User: The target is an archaeal aminoacyl-tRNA deacylase.

Target sequence: MEKTNPMRHLDRLKIPYEAIYYDGQGLNGMEIAEANGQDPNRVFKSLMTMGKEKCYYCFLVPVSGELDLKKAAASVGEKSVSMLKSDQLLPLMGYVHGGCSPLCTKRPVTVVIDESAKKEDYMYFSAGKVGCQLKVKVEDLPKMMEFRFADIRRPESVQ

Starting binder: QEEEEDEDFEEWYDEAFADDPKSYAALARLYPRYKAAKSPEAIEEMFNGLSIDQMVIMLFVAQMDGRYELYQRAYAIYRKRIKEKKQ

Backbone model:
Amino acid sequence: MEKTNPMRHLDRLKIPYEAIYYDGQGLNGMEIAEANGQDPNRVFKSLMTMGKEKCYYCFLVPVSGELDLKKAAASVGEKSVSMLKSDQLLPLMGYVHGGCSPLCTKRPVTVVIDESAKKEDYMYFSAGKVGCQLKVKVEDLPKMMEFRFADIRRPESVQ
Amino acid sequence: QEEEEDEDFEEWYDEAFADDPKSYAALARLYPRYKAAKSPEAIEEMFNGLSIDQMVIMLFVAQMDGRYELYQRAYAIYRKRIKEKKQ
């Protein structure tokens, strides 16, 4: 299998990971987690956003939840952030929709991971290619990137 | 006979920049200076002399090398520069 830049990054730093390949054609994140037998609270989607003055932010939230844009903006000191459009992802981030990774973005980003990840010993996120994920230990995140934890997920409605 | 560090450079970076030959050419010109600059002051001086596009390339490399203290310092310079570029 050809390696992606996130995989090369982890290899160069000698950080253990498992590459997980799947046929994600036509499936959303929850459906992919179900098909792969994964806990959806451990599978994180990487959402690329822009704030003021072309500062870019990568927010990771579980596929079981949604990004709260107001909490996301507050977590990075922006008044607002907006999702990058699909045609902006490749020229700005180097990734296509469904294959965005917090690792190895073409332009530098600030990474924020939803604090729910702190409860887990391992997690999954994209390897930077559609149909490929990395399984990594959460304790190894500081070895592979600069990031912070914050509450950025929409609250689940009881009613 | 000496081992060529350029083999690691070319193999890894050829794949990383396969879709961006302009950035690859720029990296090839900048990489020897980047490797030669050993102190934080030398790295900062280098970054202050770069264009925004050159900074982007070198930030990517610093991150891939796992030099996060350097990356954070260079990232702060970059963020200030992009906020001032409207001038």
């Amino acid at each position: 299998m050809e390696k992606t830049n996130p995989m090369r990054h982890l290899d160069r730093l000698k950080i253990p990971y498992e590459a997980i390949y799947y046929d994600g054609q036509g499936l959303n994140g929850m459906e992919i987690a179900e098909a792969n037998g994964q806990d959806p609270n451990r599978v994180f989607k990487s959402l690329m956003t822009m704030g003021k003055e072309k500062c870019y932010y990568c927010f990771l939230v579980p596929v079981s939840g949604e990004l709260d844009l107001k909490k996301a903006a507050a977590s990075v000191g922006e008044k607002s952030v907006s999702m990058l459009k699909s045609d902006q992802l490749l020229p700005l981030m180097g990734y296509v929709h469904g294959g965005c990774s917090p690792l190895c973005t073409k332009r530098p980003v600030t990474v924020v991971i939803d604090e729910s990840a702190k409860k887990e010993d391992y997690m999954y996120f994209s390897a930077g290619k559609v149909g490929c994920q990395l399984k990594v230990k959460v304790e190894d995140l500081p070895k592979m990137m600069e990031f912070r934890f914050a509450d950025i997920r929409r609250p689940e409605s009881v009613q | 006979q000496e081992e060529e560090e350029d083999e690691d450079f070319e193999e890894w970076y050829d794949e990383a920049f396969a879709d961006d030959p302009k950035s690859y050419a720029a990296l090839a010109r900048l990489y020897p200076r980047y490797k030669a600059a050993k102190s934080p002051e030398a790295i900062e001086e280098m970054f202050n002399g770069l264009s925004i596009d050159q900074m982007v390339i070198m930030l990517f490399v610093a991150q891939m090398d796992g030099r996060y203290e350097l990356y954070q310092r260079a990232y702060a310079i970059y963020r200030k520069r992009i906020k001032e570029k409207k001038q």

The structures and binding effects discussed here are computed predictions, not experimental measurements.

The first design makes the binder substitutions Y75S and I82L. Y75 rests against target P108 and hydrogen-bonds to T110, including its backbone, while I82 contacts target C55. Is the pair predicted to weaken binding?

Expert: Yes, greatly, so the starting binder remains the reference. S75 only grazes target P108, and L82 skims E53 and K54. Serine is probably too short to replace tyrosine's ring and reach T110, though either substitution could contribute.

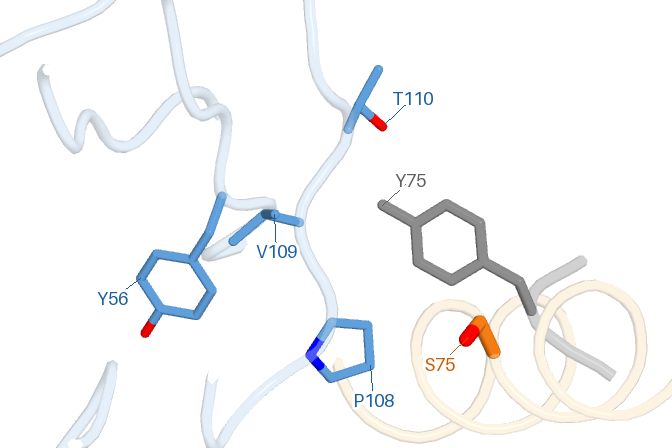
Y75S beside target P108, V109 and T110, with the old side chain gray, the new one orange and target residues blue. Each close-up shows one of several predicted models, with close polar atoms joined by dashes; a bond that most other predictions lack is treated as absent in the text.

User: Next come Q72D and Y75D. Binder Q72 touches and hydrogen-bonds to target E146, and Y75 holds P108 and T110. What is the predicted verdict?

Expert: Strongly detrimental. The binder cannot be placed reliably, so its new contacts are unknown. Plausibly, D72 repels the acidic target E146, while D75 offers no ring to cover P108.

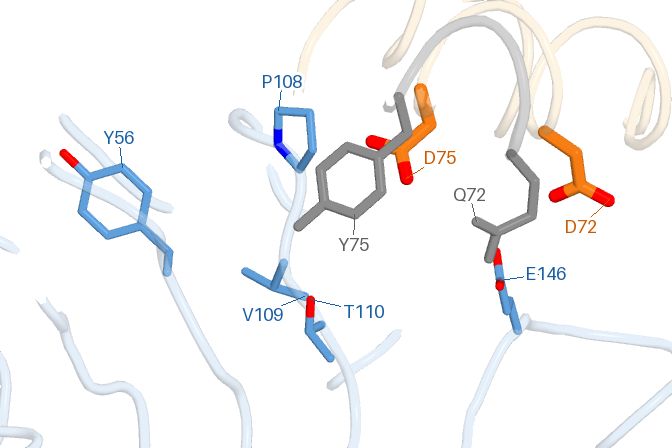
Q72D and Y75D with target P108, T110 and E146.

User: Binder G66, in a loop, brushes target L13, and Y71 brushes P108 and V109. With G66W and Y71M, is binding modelled as tighter or looser?

Expert: Much looser, with no dependable binding arrangement. Such faint original contacts explain little, but tryptophan might crowd the loop or prevent a turn that needs glycine's flexibility.

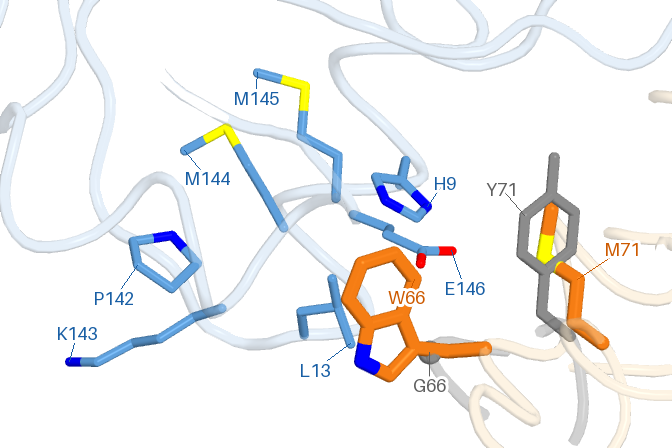
G66W and Y71M with target H9, L13 and P142 through E146.

User: Binder E15 grazes target R8. Y68 lies along target K143 through E146, hydrogen-bonding to H9 and the backbones of K143 and M144. Do E15D and Y68L strengthen predicted binding?

Expert: Yes, and both carry into the new reference. L68 nestles against target M144 and M145, while D15 sits near the like-charged target E2. Binder Q63 gains hydrogen bonds to target H9 and the C104 backbone, and Y75 gains contact with V109. Leucine may suit the greasy methionines and let its neighbors settle, although the substitutions' effects cannot be separated.

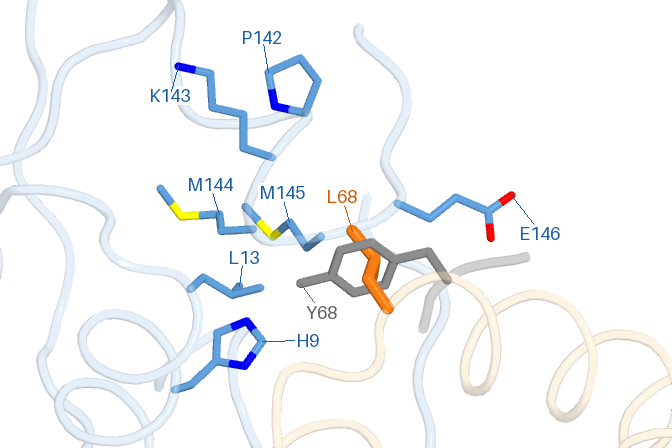
Y68L with target H9, K143, M144 and M145.

User: Now take Q63Y and L68F. Binder Q63 has those hydrogen bonds and touches target L103 and C104, while L68 meets the methionines. Is binding expected to weaken?

Expert: Yes, sharply, so neither is kept. Y63 touches target H9, L103 and C104 but loses the hydrogen bonds. F68 spreads onto target H9, L13 and K143 as well, and binder Y75 loses V109. Two rings may be too bulky here despite their broader contact.

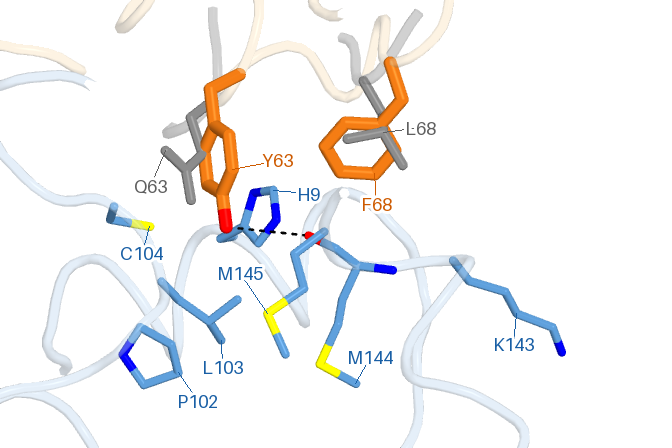
Q63Y and L68F with target H9, C104, M144 and M145.

User: Neither binder F17 nor A62 touches the target consistently. What is the computed verdict on F17H with A62L?

Expert: Beneficial, and this design becomes the reference. H17 leans on target K106, while L62 makes no lasting target contact. Hydrogen bonds appear from the binder's W12 and M64 backbones to target N5 and R12, respectively, and from R79 to T110, although Q63 and L68 lose some packing. These scattered changes suggest the binder seats itself differently, but they do not single out either substitution.

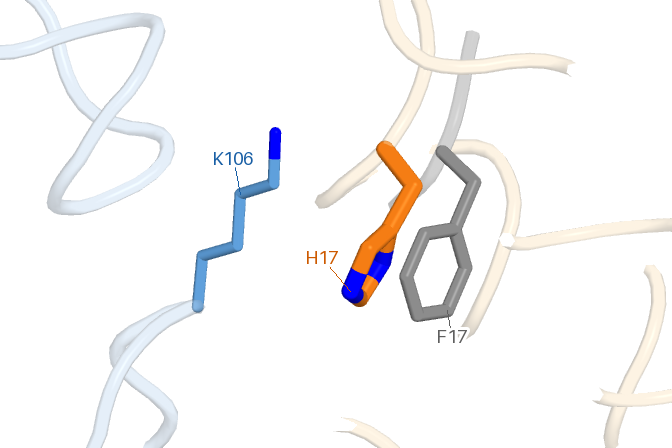
F17H beside target K106, with the old binder overlaid on the new pose.

User: Binder V56 sits against target R107, and Q63 hydrogen-bonds to H9 and C104. Would V56D with Q63F be predicted to bind more tightly or more loosely?

Expert: Far more loosely, and the complex has no trustworthy pose. Although aspartate could attract arginine, this spot may need valine's nonpolar surface. Phenylalanine also adds bulk at 63 and cannot supply glutamine's side-chain hydrogen bond.

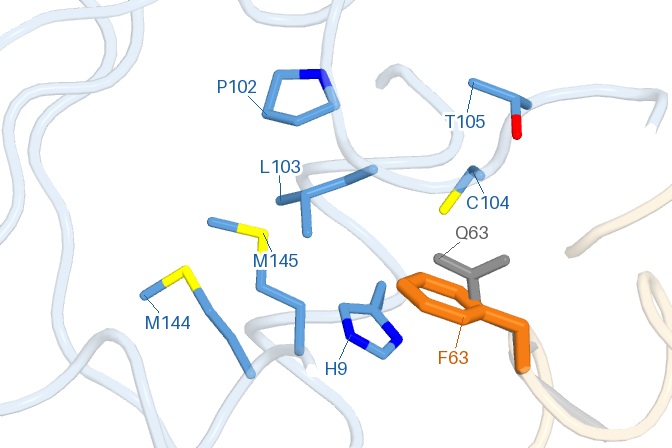
Q63F with target H9, L103, C104 and T105.

User: Binder D65 only skims target R12. R79 lies against target C55 and Y57 and hydrogen-bonds to Y57 and T110. Do D65Q and R79D strengthen modelled binding?

Expert: No, it gets much weaker. Q65 still skims target R12, but D79 has no stable target contact. Binder D15 shifts its salt bridge from target R8 to R12, and W12 loses N5 and R8. Aspartate probably lacks the reach and hydrogen-bond donors needed at 79, and removing the charge at 65 may add to the cost.

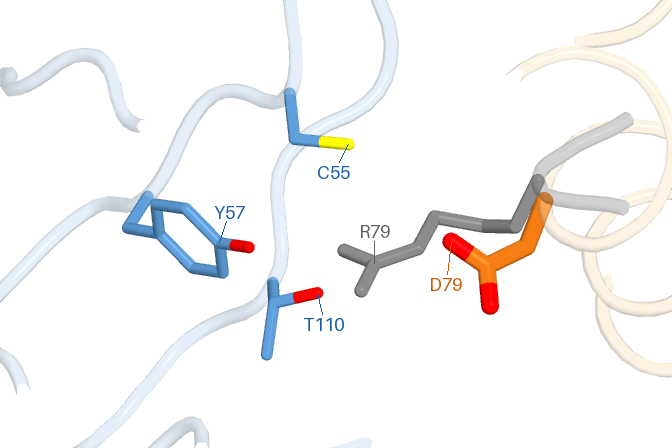
R79D with target C55, Y57 and T110.

User: Binder F60 covers target T105 and K106, beside Q63's bonds to H9 and C104. Are F60M and Q63R predicted to weaken binding?

Expert: Yes, substantially. M60 retains only target K106, while R63 touches C104 and moves its hydrogen bonding to T105. Binder L68 and Y71 gain contacts, but W12 and H17 lose theirs. Losing the ring and accommodating a long, charged arginine may pull the binder's first helix out of position.

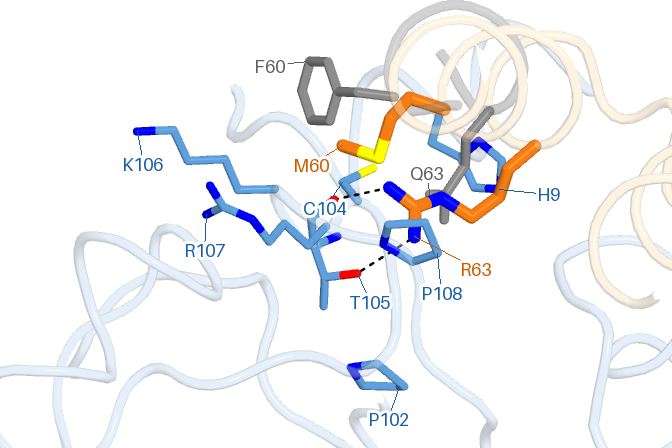
F60M and Q63R with target H9, C104, T105 and K106.

User: Binder H17 touches target K106, and Q72 touches E146. What is the predicted verdict on H17F with Q72R?

Expert: Neutral, so the reference stands. F17 also touches target K106, and R72 adds a salt bridge to E146. Either ring seems acceptable at 17, and the bridge may gain little because water competes for the charges. Opposing effects could also cancel.

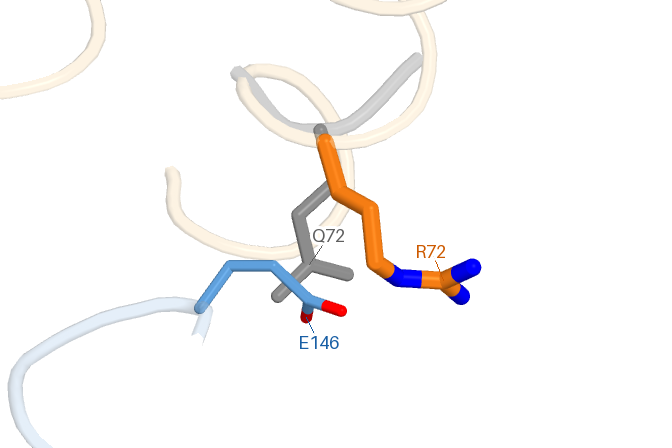
Q72R beside target E146.

User: Consider Q63D and D65E, where binder Q63 bonds to target H9 and C104, and D65 brushes R12. Is predicted binding tighter or looser?

Expert: Much looser, though the contacts do not explain it. D63 retains the hydrogen bonds, E65 still brushes target R12, and binder L68 gains target K143. Partly burying a charge at 63 is one possible cost.

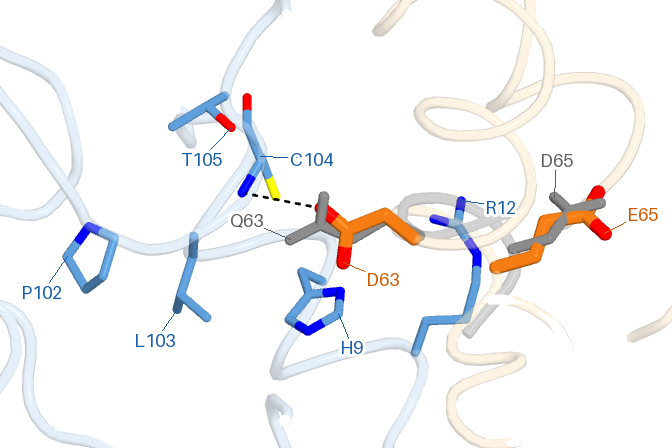
Q63D and D65E with target H9, R12 and C104.

User: What about F60L and R79F? Binder F60 spans target T105 and K106, and R79 engages C55, Y57 and T110. Is binding expected to strengthen?

Expert: No, it weakens greatly. L60 loses target T105, and F79 touches C55 and Y57 without hydrogen bonding. Binder L68 and Y71 gain contacts, but W12 and D15 let go of target R8. Leucine, like methionine, may cover too little surface at 60, and a ring cannot replace arginine's polar tip.

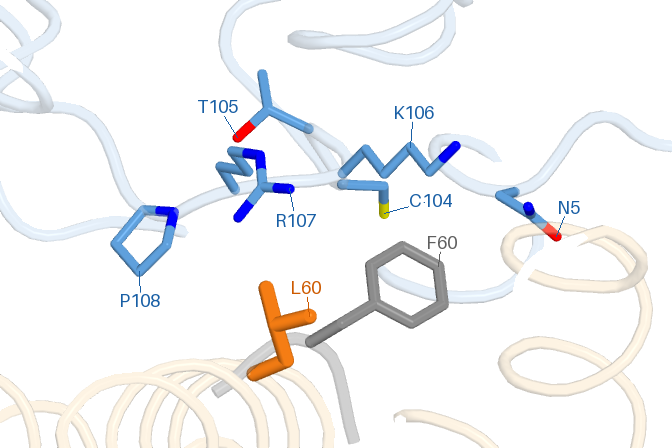
F60L with target C104, T105 and K106.

User: Binder F9 has no persistent target contact, while Q63 bonds to target H9 and C104. Do F9I and Q63M weaken computed binding?

Expert: No, they strengthen it, and both enter the reference. I9 also stays clear of the target. M63 keeps its backbone hydrogen bond to target H9 and fits against H9 and C104, giving up the bond to C104. Binder R79 loses its bond to target T110. A flexible, uncharged side chain may suit 63 better than rings or charges, though I9 could help indirectly.

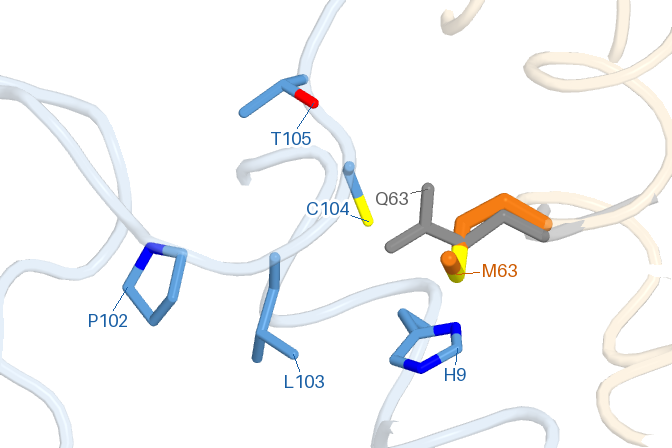
Q63M with target H9, L103 and C104.

User: Binder M64 contacts target N5 and C104, and its backbone hydrogen-bonds to R12. I82 touches target C55. What is the modelled verdict on M64P with I82L?

Expert: Severely detrimental. P64 merely grazes target H9 and R12, and L82 skims E53 through C55. Binder D20 and D65 lose salt bridges that the reference makes to target K106 and R12. Proline probably disturbs the helix and cannot fill methionine's space.

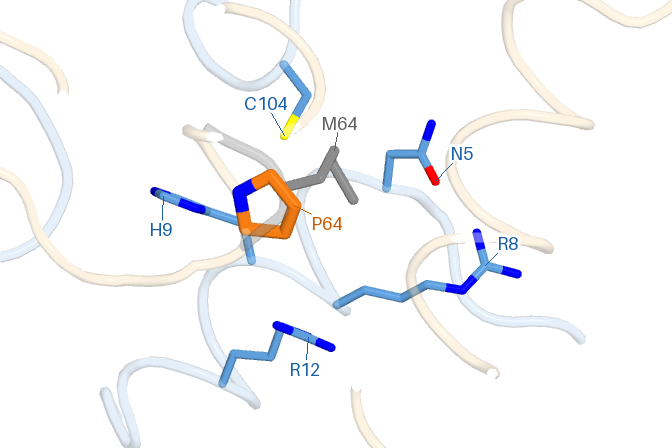
M64P with target N5, H9, R12 and C104.

User: Binder Y75 covers target P108 and V109 and bonds to T110, whereas R81 makes no regular target contact. Do Y75K and R81K give tighter or looser predicted binding?

Expert: Far looser, leaving the binder's placement uncertain. The loss of tyrosine is the likelier cause, since lysine, like serine and aspartate, lacks a flat ring for that nonpolar patch.

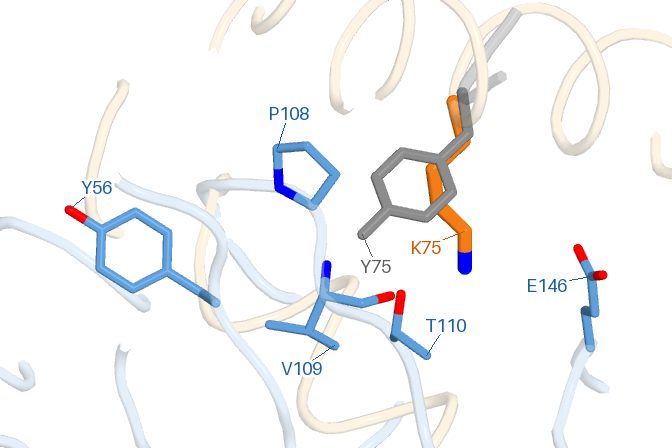
Y75K with target P108, V109 and T110, the variant overlaid on the earlier design's pose.

User: Suppose R81K comes with I82L, replacing the uninvolved binder R81 and the I82 that meets target C55. Does predicted binding strengthen?

Expert: No, it stays about the same, and the reference is unchanged. K81 stays off the target, L82 grazes target E53 through C55, and binder K86 picks up E53. This edge appears tolerant, which points to Y75S, Y75K and M64P as the main liabilities in the earlier pairs.

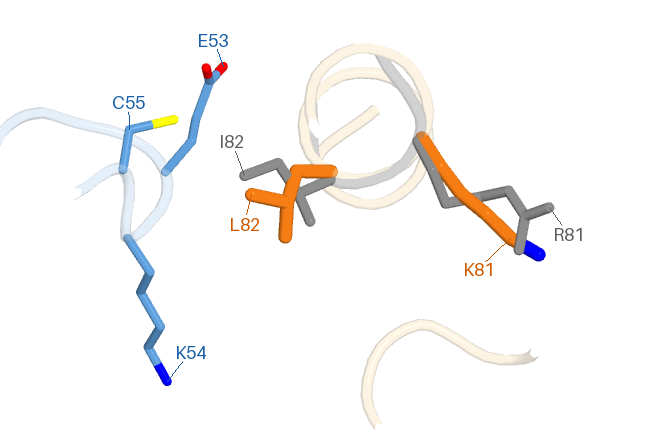
R81K and I82L with target E53, K54 and C55.

User: Binder M64 engages target N5, R12 and C104, and Q72 touches E146. Are M64P and Q72R together predicted to weaken binding?

Expert: Yes, heavily. P64 keeps the backbone bond to target R12 but loses N5 and C104, which binder W12 now contacts. M63 loses its packing against target H9, while R72 forms a salt bridge with E146. Q72R appeared in a neutral design, so proline is again the likely cause.

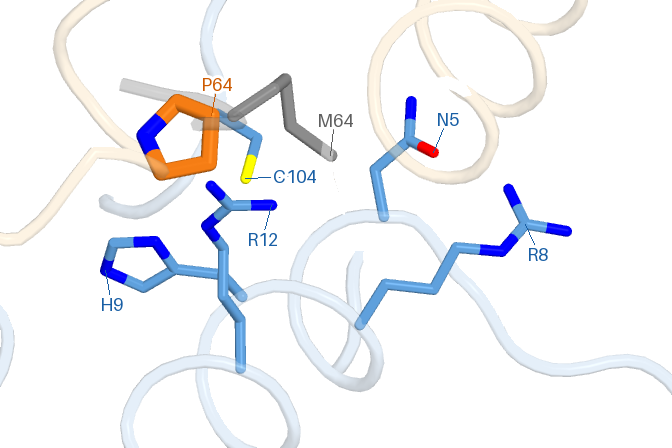
M64P with target N5, H9, R12 and C104.

User: Which design is best overall?

Expert: The reference carrying F9I, E15D, F17H, A62L, Q63M and Y68L. It is predicted to bind far better than the starting binder, with a confidently modelled interface.

Its sequence is: QEEEEDEDIEEWYDDAHADDPKSYAALARLYPRYKAAKSPEAIEEMFNGLSIDQMVIMLFVLMMDGRLELYQRAYAIYRKRIKEKKQ

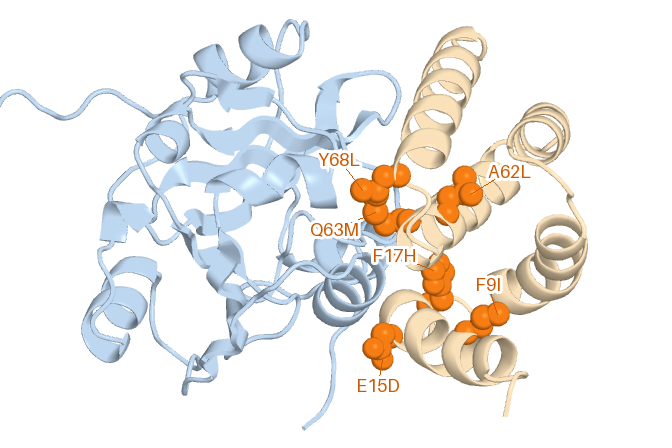
The final complex, with the target pale blue, the binder pale orange and side chains that differ from the start shown as orange spheres.

User: What does this target want from a binder?

Expert: The predictions favor a largely nonpolar center with polar contacts around it, though paired substitutions make individual preferences inferences. Binder Y75 supplies a ring for target P108 and V109 and a hydroxyl for T110, with binder V56, L59 and Y78 also surrounding P108. Phenylalanine at 60 covers target T105 and K106. Methionines at 63 and 64 fit around target N5, H9 and C104, and leucine at 68 suits M144.

Around that center, binder R79 reaches target C55 and hydrogen-bonds to Y57, while W12 meets N5 and R8. Acidic binder residues complement the target's positive charges: E11 and D15 pair with R8, D19 and D20 with K106, and D65 with R12. Binder positions 17, 72, 81 and 82 appear to allow some variation.

The predictions argue against replacing binder Y75, F60 or R79, putting proline at 64, or placing rings or charges at 63. They also suggest caution with aspartate at 56 or 72, tryptophan at 66 and aromatic bulk at 68.